The target is a HicB family antitoxin from a type II toxin-antitoxin system of an Armatimonadota bacterium. Its binding site spans strands, nearby loops and one face of a helix.

Target sequence: MTFTVVLVREEDGGYSVSVPALPGCFTQGDDLPEALRNSIEAIECHLESLHGHGDPIPSDVESCSVDVRHTREAVIYKVAVGAAQPKEVAVA

The starting design is a helical minibinder of 93 residues: SDSLEEFFEIVMNKIMKVPDEEIREILKIILKEFYEEFEELRKESGKEKVSYEEYKELYRIFYKKLKKKLKNKKEAINLLMKGFNLIGVRFIQ

Predicted complex (target, then binder):
């Protein structure tokens, strides 16, 4: 299954990651590869928590809003959980 | 229920398995600080849950603190950031 992840460049370097379909699922990394690896782990942890509590697993979003007022770079990826490496998608 | 304390204990138990004593102590201190700040946000809102924007800002602050304290100890940083996400699953509106 796949989830959209939003990576925003921080002023002190690195990227902050949010997952629009999974509120409360955040991570960060010092560069894009690290942030993407960390996002897969964070999503897996979040899904394990939902499953362990009998909560429904949400589907990925079809669209999302990205606030770029305080960053010089935002990147959007779709990541496959527990299988494939992330693929880059077009920035909206 | 004291489900927030339950998640704090889960994360603390994971920290106690970290072999490096200095790293363990840093993680314990930061987890405790995060828990206290998170509870303060809940009190200010008058609700059991914290807003998405408040939590996102708290998460960013503590990520920066972890990076400053632990620098290149990425496994330790990631352990605690995953712990913060466990809290977020249950206590964000």
């Amino acid at each position: 299954m796949t989830f959209t992840v939003v990576l925003v460049r921080e002023e002190d370097g690195g990227y902050s990651v949010s997952v629009p379909a999974l509120p409360g699922c955040f991570t960060q990394g010092d560069d894009l590869p690290e942030a993407l690896r960390n996002s897969i782990e964070a999503i897996e942890c979040h899904l394990e928590s939902l499953h362990g509590h009998g909560d429904p697993i949400p589907s990925d979003v079809e669209s999302c809003s990205v606030d770029v007022r305080h960053t010089r770079e935002a990147v959007i990826y779709k990541v496959a959980v527990g299988a494939a490496q992330p693929k880059e998608v077009a920035v909206a | 229920s004291d489900s927030l304390e339950e998640f704090f204990e889960i994360v603390m138990n994971k920290i106690m398995k970290v072999p490096d004593e200095e790293i363990r102590e840093i993680l314990k201190i930061i987890l405790k600080e995060f828990y206290e700040e998170f509870e303060e946000l809940r009190k200010e809102s008058g609700k059991e849950k914290v807003s998405y924007e408040e939590y996102k800002e708290l998460y960013r602050i503590f990520y920066k603190k972890l990076k400053k304290k632990l620098k290149n100890k990425k496994e330790a940083i990631n352990l605690l950031m995953k712990g913060f996400n466990l809290i977020g699953v249950r206590f964000i509106q």

Binder helix 3 lies across the target's strands around F26 and Q28, while binder helix 4 follows the target's helix from E34 to H53. All structures and effects on binding here are a computational model's estimates, not measurements. Each round makes one or more swaps in the working design, the best binder so far.

What does R90V do? Binder R90, on helix 4, hydrogen-bonds to target H53 and the S49 backbone, rests against H53 and forms a salt bridge with D55.

Result: The swap is expected to hurt, and the binder can no longer be placed reliably. Valine probably lacks the reach and polar groups for these contacts.

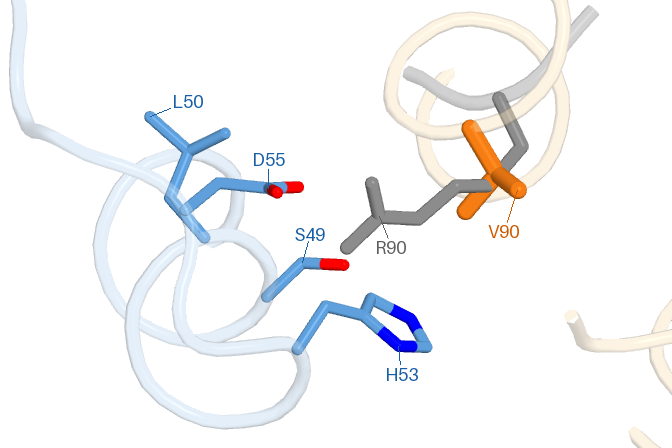
R90V near target S49, L50, H53 and D55, with the old side chain gray, the new one orange and target residues blue. Here and below, any dashes link polar atoms that lie close in one sampled model; the text follows the consensus of the predictions, so the two can differ.

How does Y63H fare? Binder Y63, on helix 3, lies against target Q28.

Result: Predicted binding is essentially unchanged, so the starting design stays. Histidine still meets Q28, suggesting that a smaller ring can serve here, while contacts elsewhere are both gained and lost.

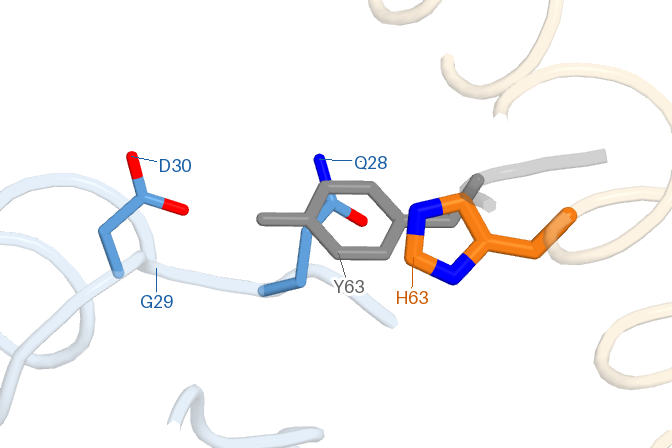
Y63H beside target Q28, G29 and D30.

What about K49L with R90P? Binder K49 sits in a loop without lasting target contact, while R90 engages target S49, H53 and D55.

Result: The pair is predicted to be damaging, with no dependable bound arrangement. Proline removes arginine's polar groups and may distort helix 4, though K49L could contribute.

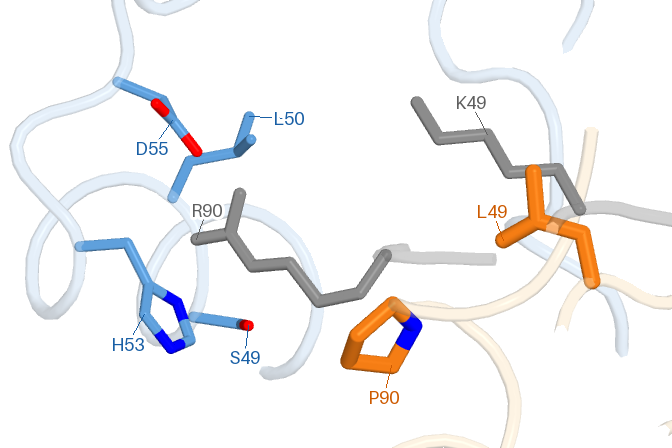
R90P and K49L, with target S49, L50, H53 and D55.

What follows from Y59M and K64E, both in helix 3? Binder Y59 covers target F26 and T27 and hydrogen-bonds to the F26 backbone; binder K64 only grazes target D12.

Result: These swaps are predicted to be tolerated, but bring no gain and are not kept. Methionine touches only F26, and the glutamate finds no stable partner. Nonpolar contact with F26 may matter more than the tyrosine's hydrogen bond.

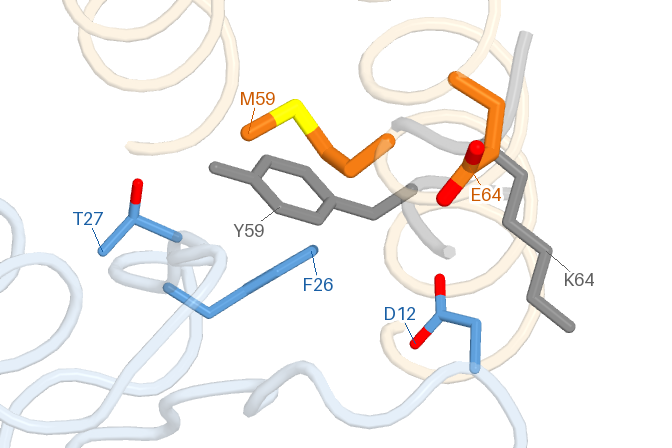
Y59M and K64E near target D12, F26 and T27.

How do K56I and K67N affect the design? On helix 3, K56 leans on target F26 and K67 forms a salt bridge with target D30.

Result: Predicted binding is reduced, and the binder's position becomes uncertain. A branched side chain beside F26, the lost charge pair, or both could be responsible.

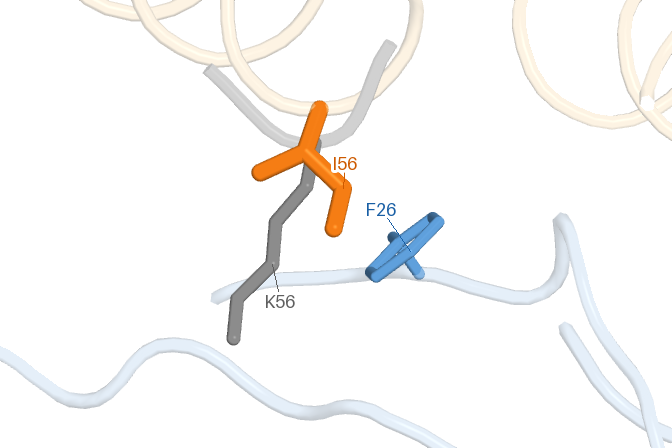
K56I beside target F26.

What happens with Y63M and K82E? Binder Y63 contacts target Q28, while K82, on helix 4, lies against target E41 and pairs with its charge.

Result: Little change in affinity is expected, and neither swap is kept. Methionine just brushes Q28, and binder E82 sits near the like-charged target E41. The contacts do not explain why this costs so little.

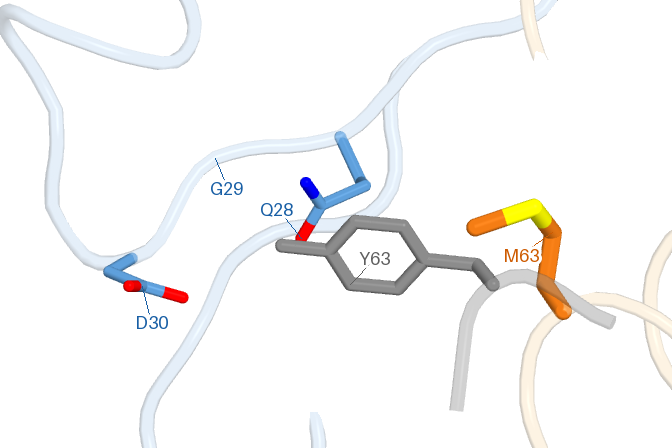
Y63M with target Q28, G29 and D30.

What do V11L and N78R bring? Binder V11, in helix 1, has no regular target partner; N78, in helix 4, lightly touches target N38 and E41.

Result: The pair is expected to enhance affinity, and both swaps enter the working design. Binder R78 forms a salt bridge with target E41, while L11 stays off the interface. The long, positive side chain reaching an acid is the likelier cause, but neither swap is tested alone.

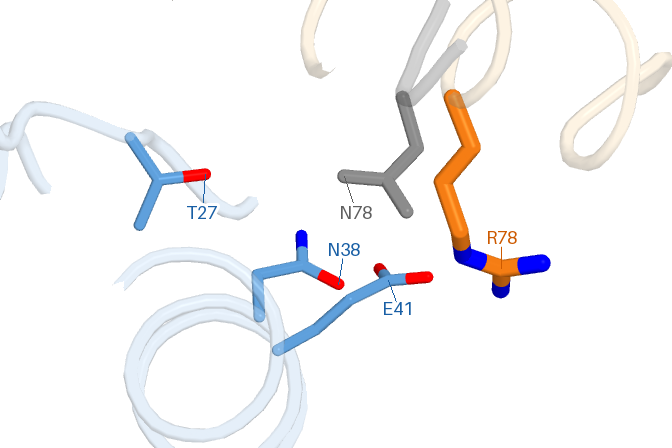
N78R near target T27, N38 and E41.

What if K56F, R60K and Y63R come together in helix 3? Binder K56 touches target F26, R60 forms a salt bridge with target E10, and Y63 meets target Q28 and hydrogen-bonds to D30.

Result: This set is expected to hurt and is dropped. No clear complex emerges. Added bulk beside F26 or loss of the ring over Q28 might be the cause.

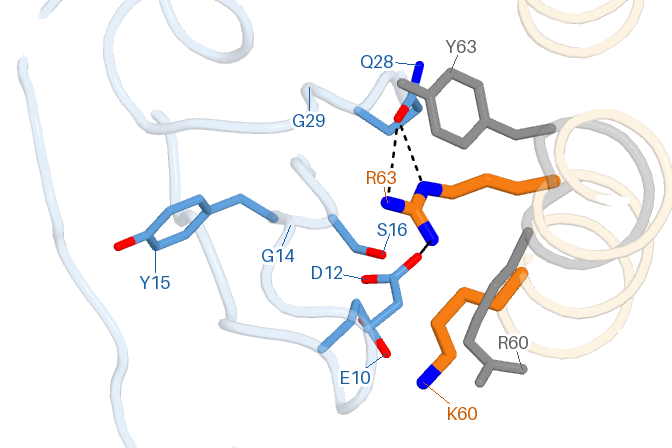
Y63R and R60K, with target residues including E10, D12, S16 and Q28.

How do K64P and R90N fare? Binder K64 now pairs with target D12, and R90 holds target H53 and D55.

Result: Predicted binding is greatly reduced, leaving the placement unresolved. Proline probably disrupts helix 3, and asparagine is short and uncharged compared with arginine. Their shares cannot be separated.

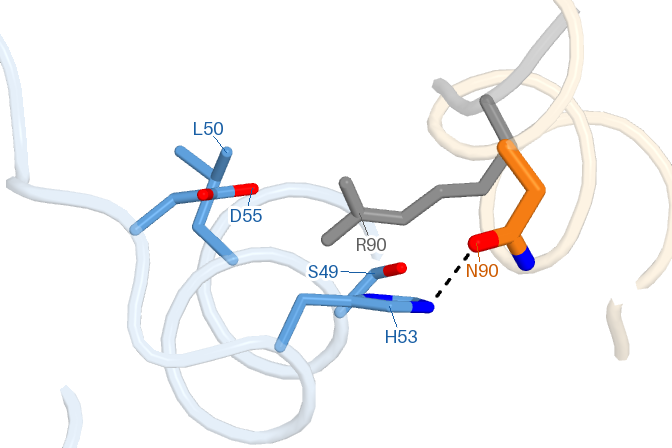
R90N beside target S49, L50, H53 and D55.

What comes of D2E, R78V and R90E? Binder D2, in a loop, hydrogen-bonds to target H53; R78 pairs with target E41; R90 contacts target H53 and D55.

Result: The trio is predicted to be severely damaging, with no trustworthy fit to the target. Valine cannot keep the E41 salt bridge, and glutamate at position 90 may repel target D55.

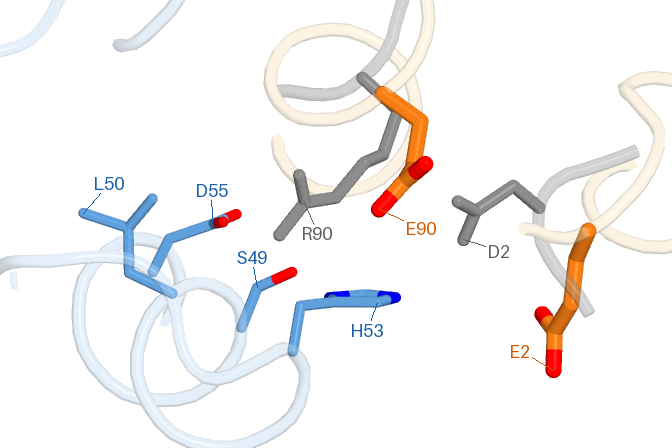
R90E and D2E near target S49, L50, H53 and D55.

What about Y55F, K74L and R90Q? Binder Y55, on helix 3, touches target F26. On helix 4, K74 pairs with target E34, and R90 engages target H53 and D55.

Result: Together they are expected to reduce affinity, and the working design stands. The new contacts are uncertain, but removing two positive charges that face target acids is a plausible cause.

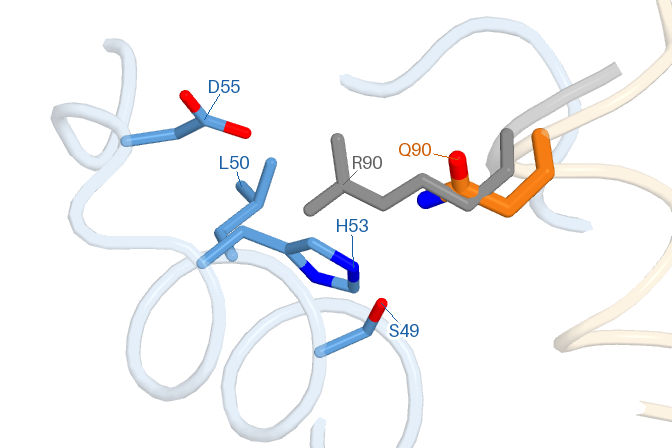
R90Q with target S49, L50, H53 and D55.

What does R60K do alone? Binder R60 forms a salt bridge with E10, on a target strand.

Result: Predicted binding is improved, and the swap is carried forward. Lysine keeps the salt bridge and also settles against target F26 and Q28, so its slimmer tip may fit this surface better. Nearby, binder Y59 moves its hydrogen bond to target T27 and gains contact with Q28. The setback in round 8 therefore probably involves the accompanying swaps.

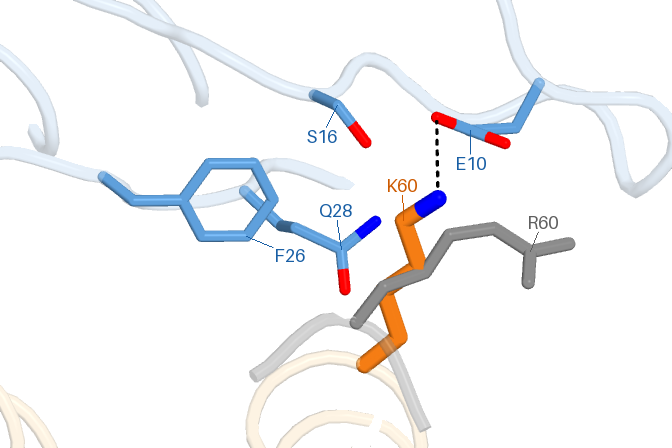
R60K among target E10, S16, F26 and Q28.

How does M81L fare? Binder M81, on helix 4, rests against target N38.

Result: The swap is predicted to be advantageous and joins the working design. Leucine only skims N38, so the contacts do not explain the gain.

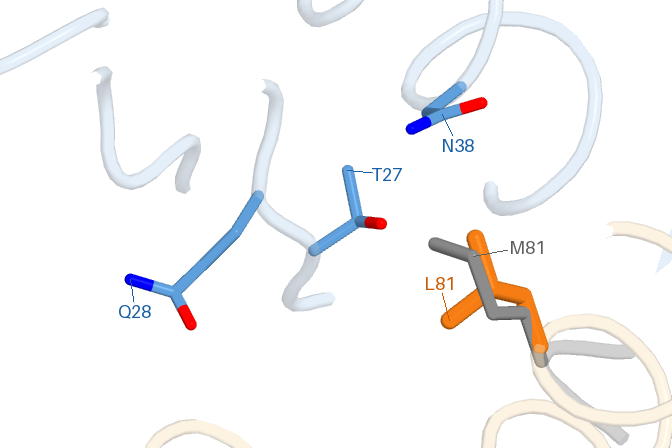
M81L near target T27, Q28 and N38.

What follows from K56F, N85S and V89A? Binder K56 lies against target F26. On helix 4, N85 meets target A42, and V89 meets target H46 and S49.

Result: The combination is expected to hurt badly, and no bound position is well defined. Shrinking two side chains may loosen contact with the target helix, while phenylalanine may fit poorly beside F26.

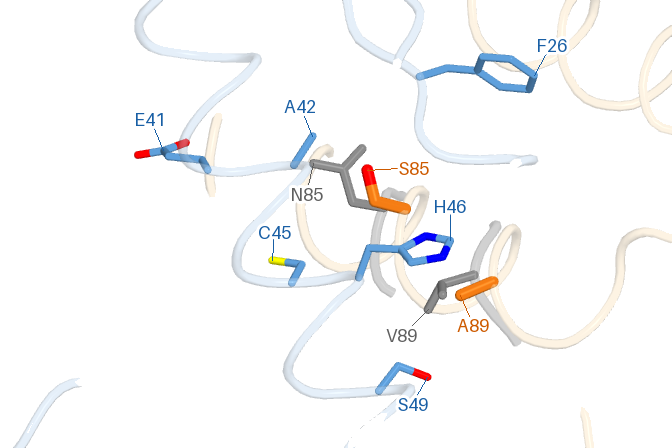
N85S and V89A, with target residues including A42, C45, H46 and S49.

What does K56F do by itself? The binder's lysine lies against the ring of target F26.

Result: Predicted binding is sharply reduced. Phenylalanine reaches target S16 and F26, but the binder shifts: its Y59 loses target T27's hydrogen bond and the Q28 contact, and its K60 leaves F26. Although some contacts form elsewhere, the rigid ring seems to upset a fit that flexible lysine allows. This may also contribute to rounds 8 and 14.

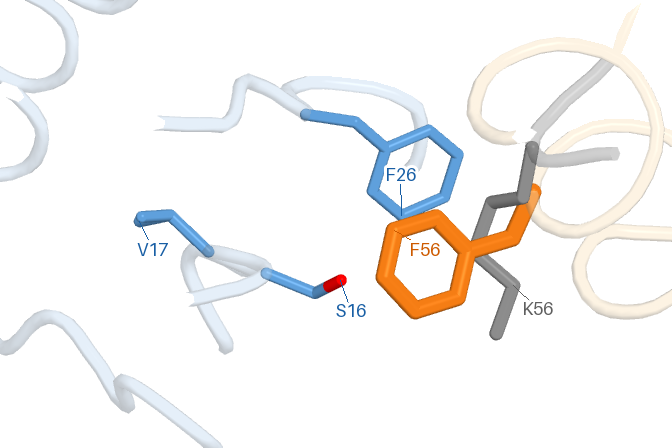
K56F beside target S16, V17 and F26.

What happens with Y55R, K56P and Y63W? Binder Y55 grazes target G24 and F26, and K56 contacts target F26. Binder Y63 covers target Q28 and G29 and hydrogen-bonds to D30's side chain and backbone.

Result: These swaps are predicted to be highly damaging, and the binder has no convincing placement. Proline may break helix 3, and tryptophan lacks tyrosine's hydroxyl for bonding to D30, but no single cause is isolated.

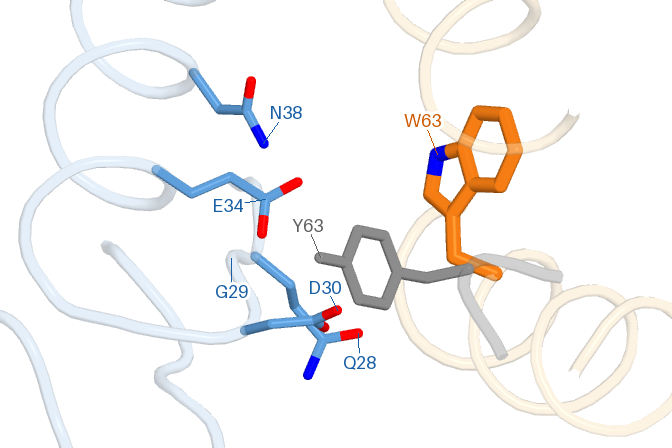
Y63W, overlaid on the earlier design's pose, with target Q28, G29, D30, E34 and N38.

How do Y59F, V89A and I92V fare? Binder Y59 spans target F26, T27 and Q28, hydrogen-bonding to T27. Binder V89 touches target H46 and S49, and the loop residue I92 touches target G24.

Result: The set is expected to help, and all three are kept. Phenylalanine covers the same strand without the hydroxyl, alanine retains H46, and valine retains G24. Binder D2 regains its hydrogen bond to target H53, and Y55 closes in on target F26. Smaller side chains may let the binder seat better, though none can take individual credit.

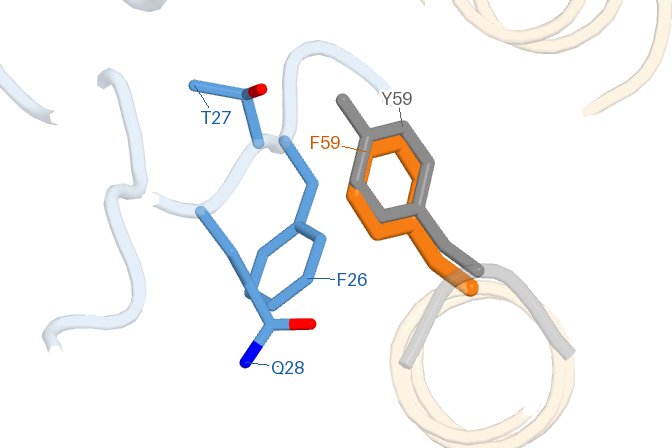
Y59F with target F26, T27 and Q28.

What about I10Q, F59V and R90M? Binder I10, in helix 1, makes no sustained target contact. Binder F59 spans target F26 to Q28, and R90 lies against and hydrogen-bonds to target H53.

Result: The three are expected to reduce affinity greatly and are discarded. Valine reaches only F26, methionine touches target S49 and H53 without a hydrogen bond, and glutamine stays off the interface. Thinner strand coverage and the missing polar tip may both matter, as could an effect on the binder's fold.

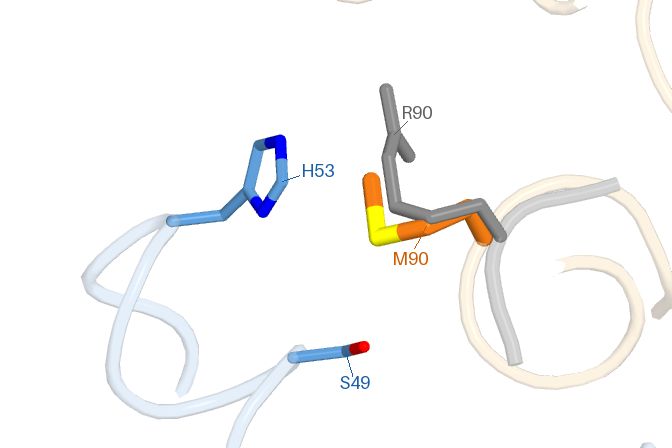
R90M beside target S49 and H53.

What does L27K do? Binder L27, in helix 2, has no lasting contact with the target.

Result: The swap is predicted to be very damaging and is not kept. Lysine also stays off the target; binder D2 loses its bond to target H53, while R78 gains contact with target E41. These small changes hardly explain the outcome. A charge may be disturbing the binder's hydrophobic core.

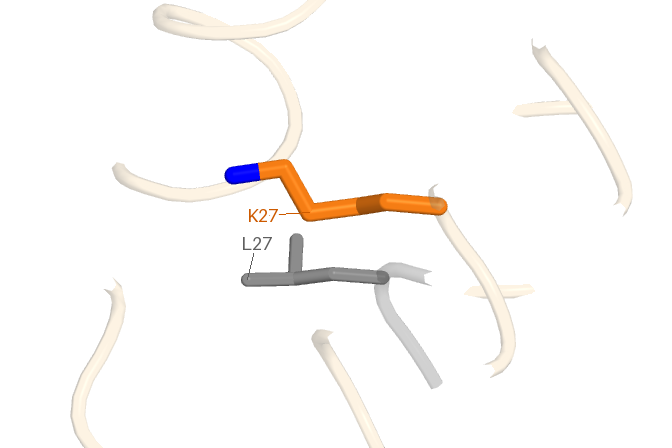
L27K, with no target residue close enough to draw.

The best design carries V11L, Y59F, R60K, N78R, M81L, V89A and I92V. Its predicted binding is greatly improved over the start, and its interface is modelled with confidence.

Final sequence: SDSLEEFFEILMNKIMKVPDEEIREILKIILKEFYEEFEELRKESGKEKVSYEEYKELFKIFYKKLKKKLKNKKEAIRLLLKGFNLIGARFVQ

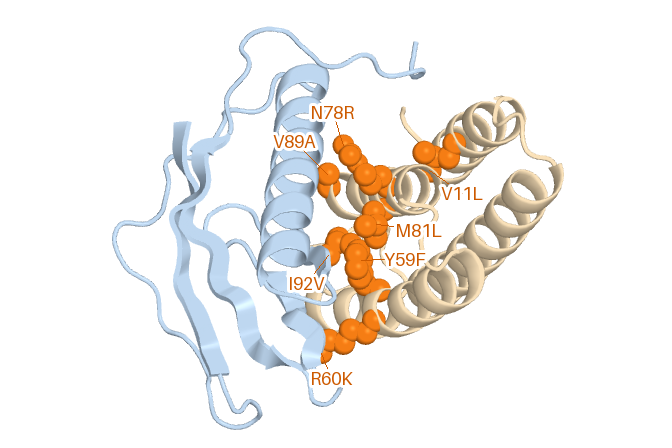
The whole final complex, with the target pale blue, the binder pale orange and side chains that differ from the start as orange spheres.

Along the target's strands, the predictions favor surrounding F26 with binder Y52, Y55, K56, F59 and K60. Position 59 suits an aromatic ring and needs no hydroxyl, while positions 56 and 60 suit slender, flexible lysine. Binder Y63 extends the contact to target Q28, G29 and D30, although histidine or methionine is tolerated there in the starting design. Positive side chains complement the target's acids: binder K60 with target E10, K67 with D30 and E34, and R78 with E41.

Along the target's helix, the predictions favor binder K82, N85 and L86 around target C45, a small nonpolar residue at 89 against target H46, and leucine at 81. They also favor arginine at 90 beside target H53: every variant lacking it fares worse, though only valine is tested alone. They argue against phenylalanine at 56, prolines in the contacting helices, and a positive charge in place of binder L27, even though that residue lies off the interface.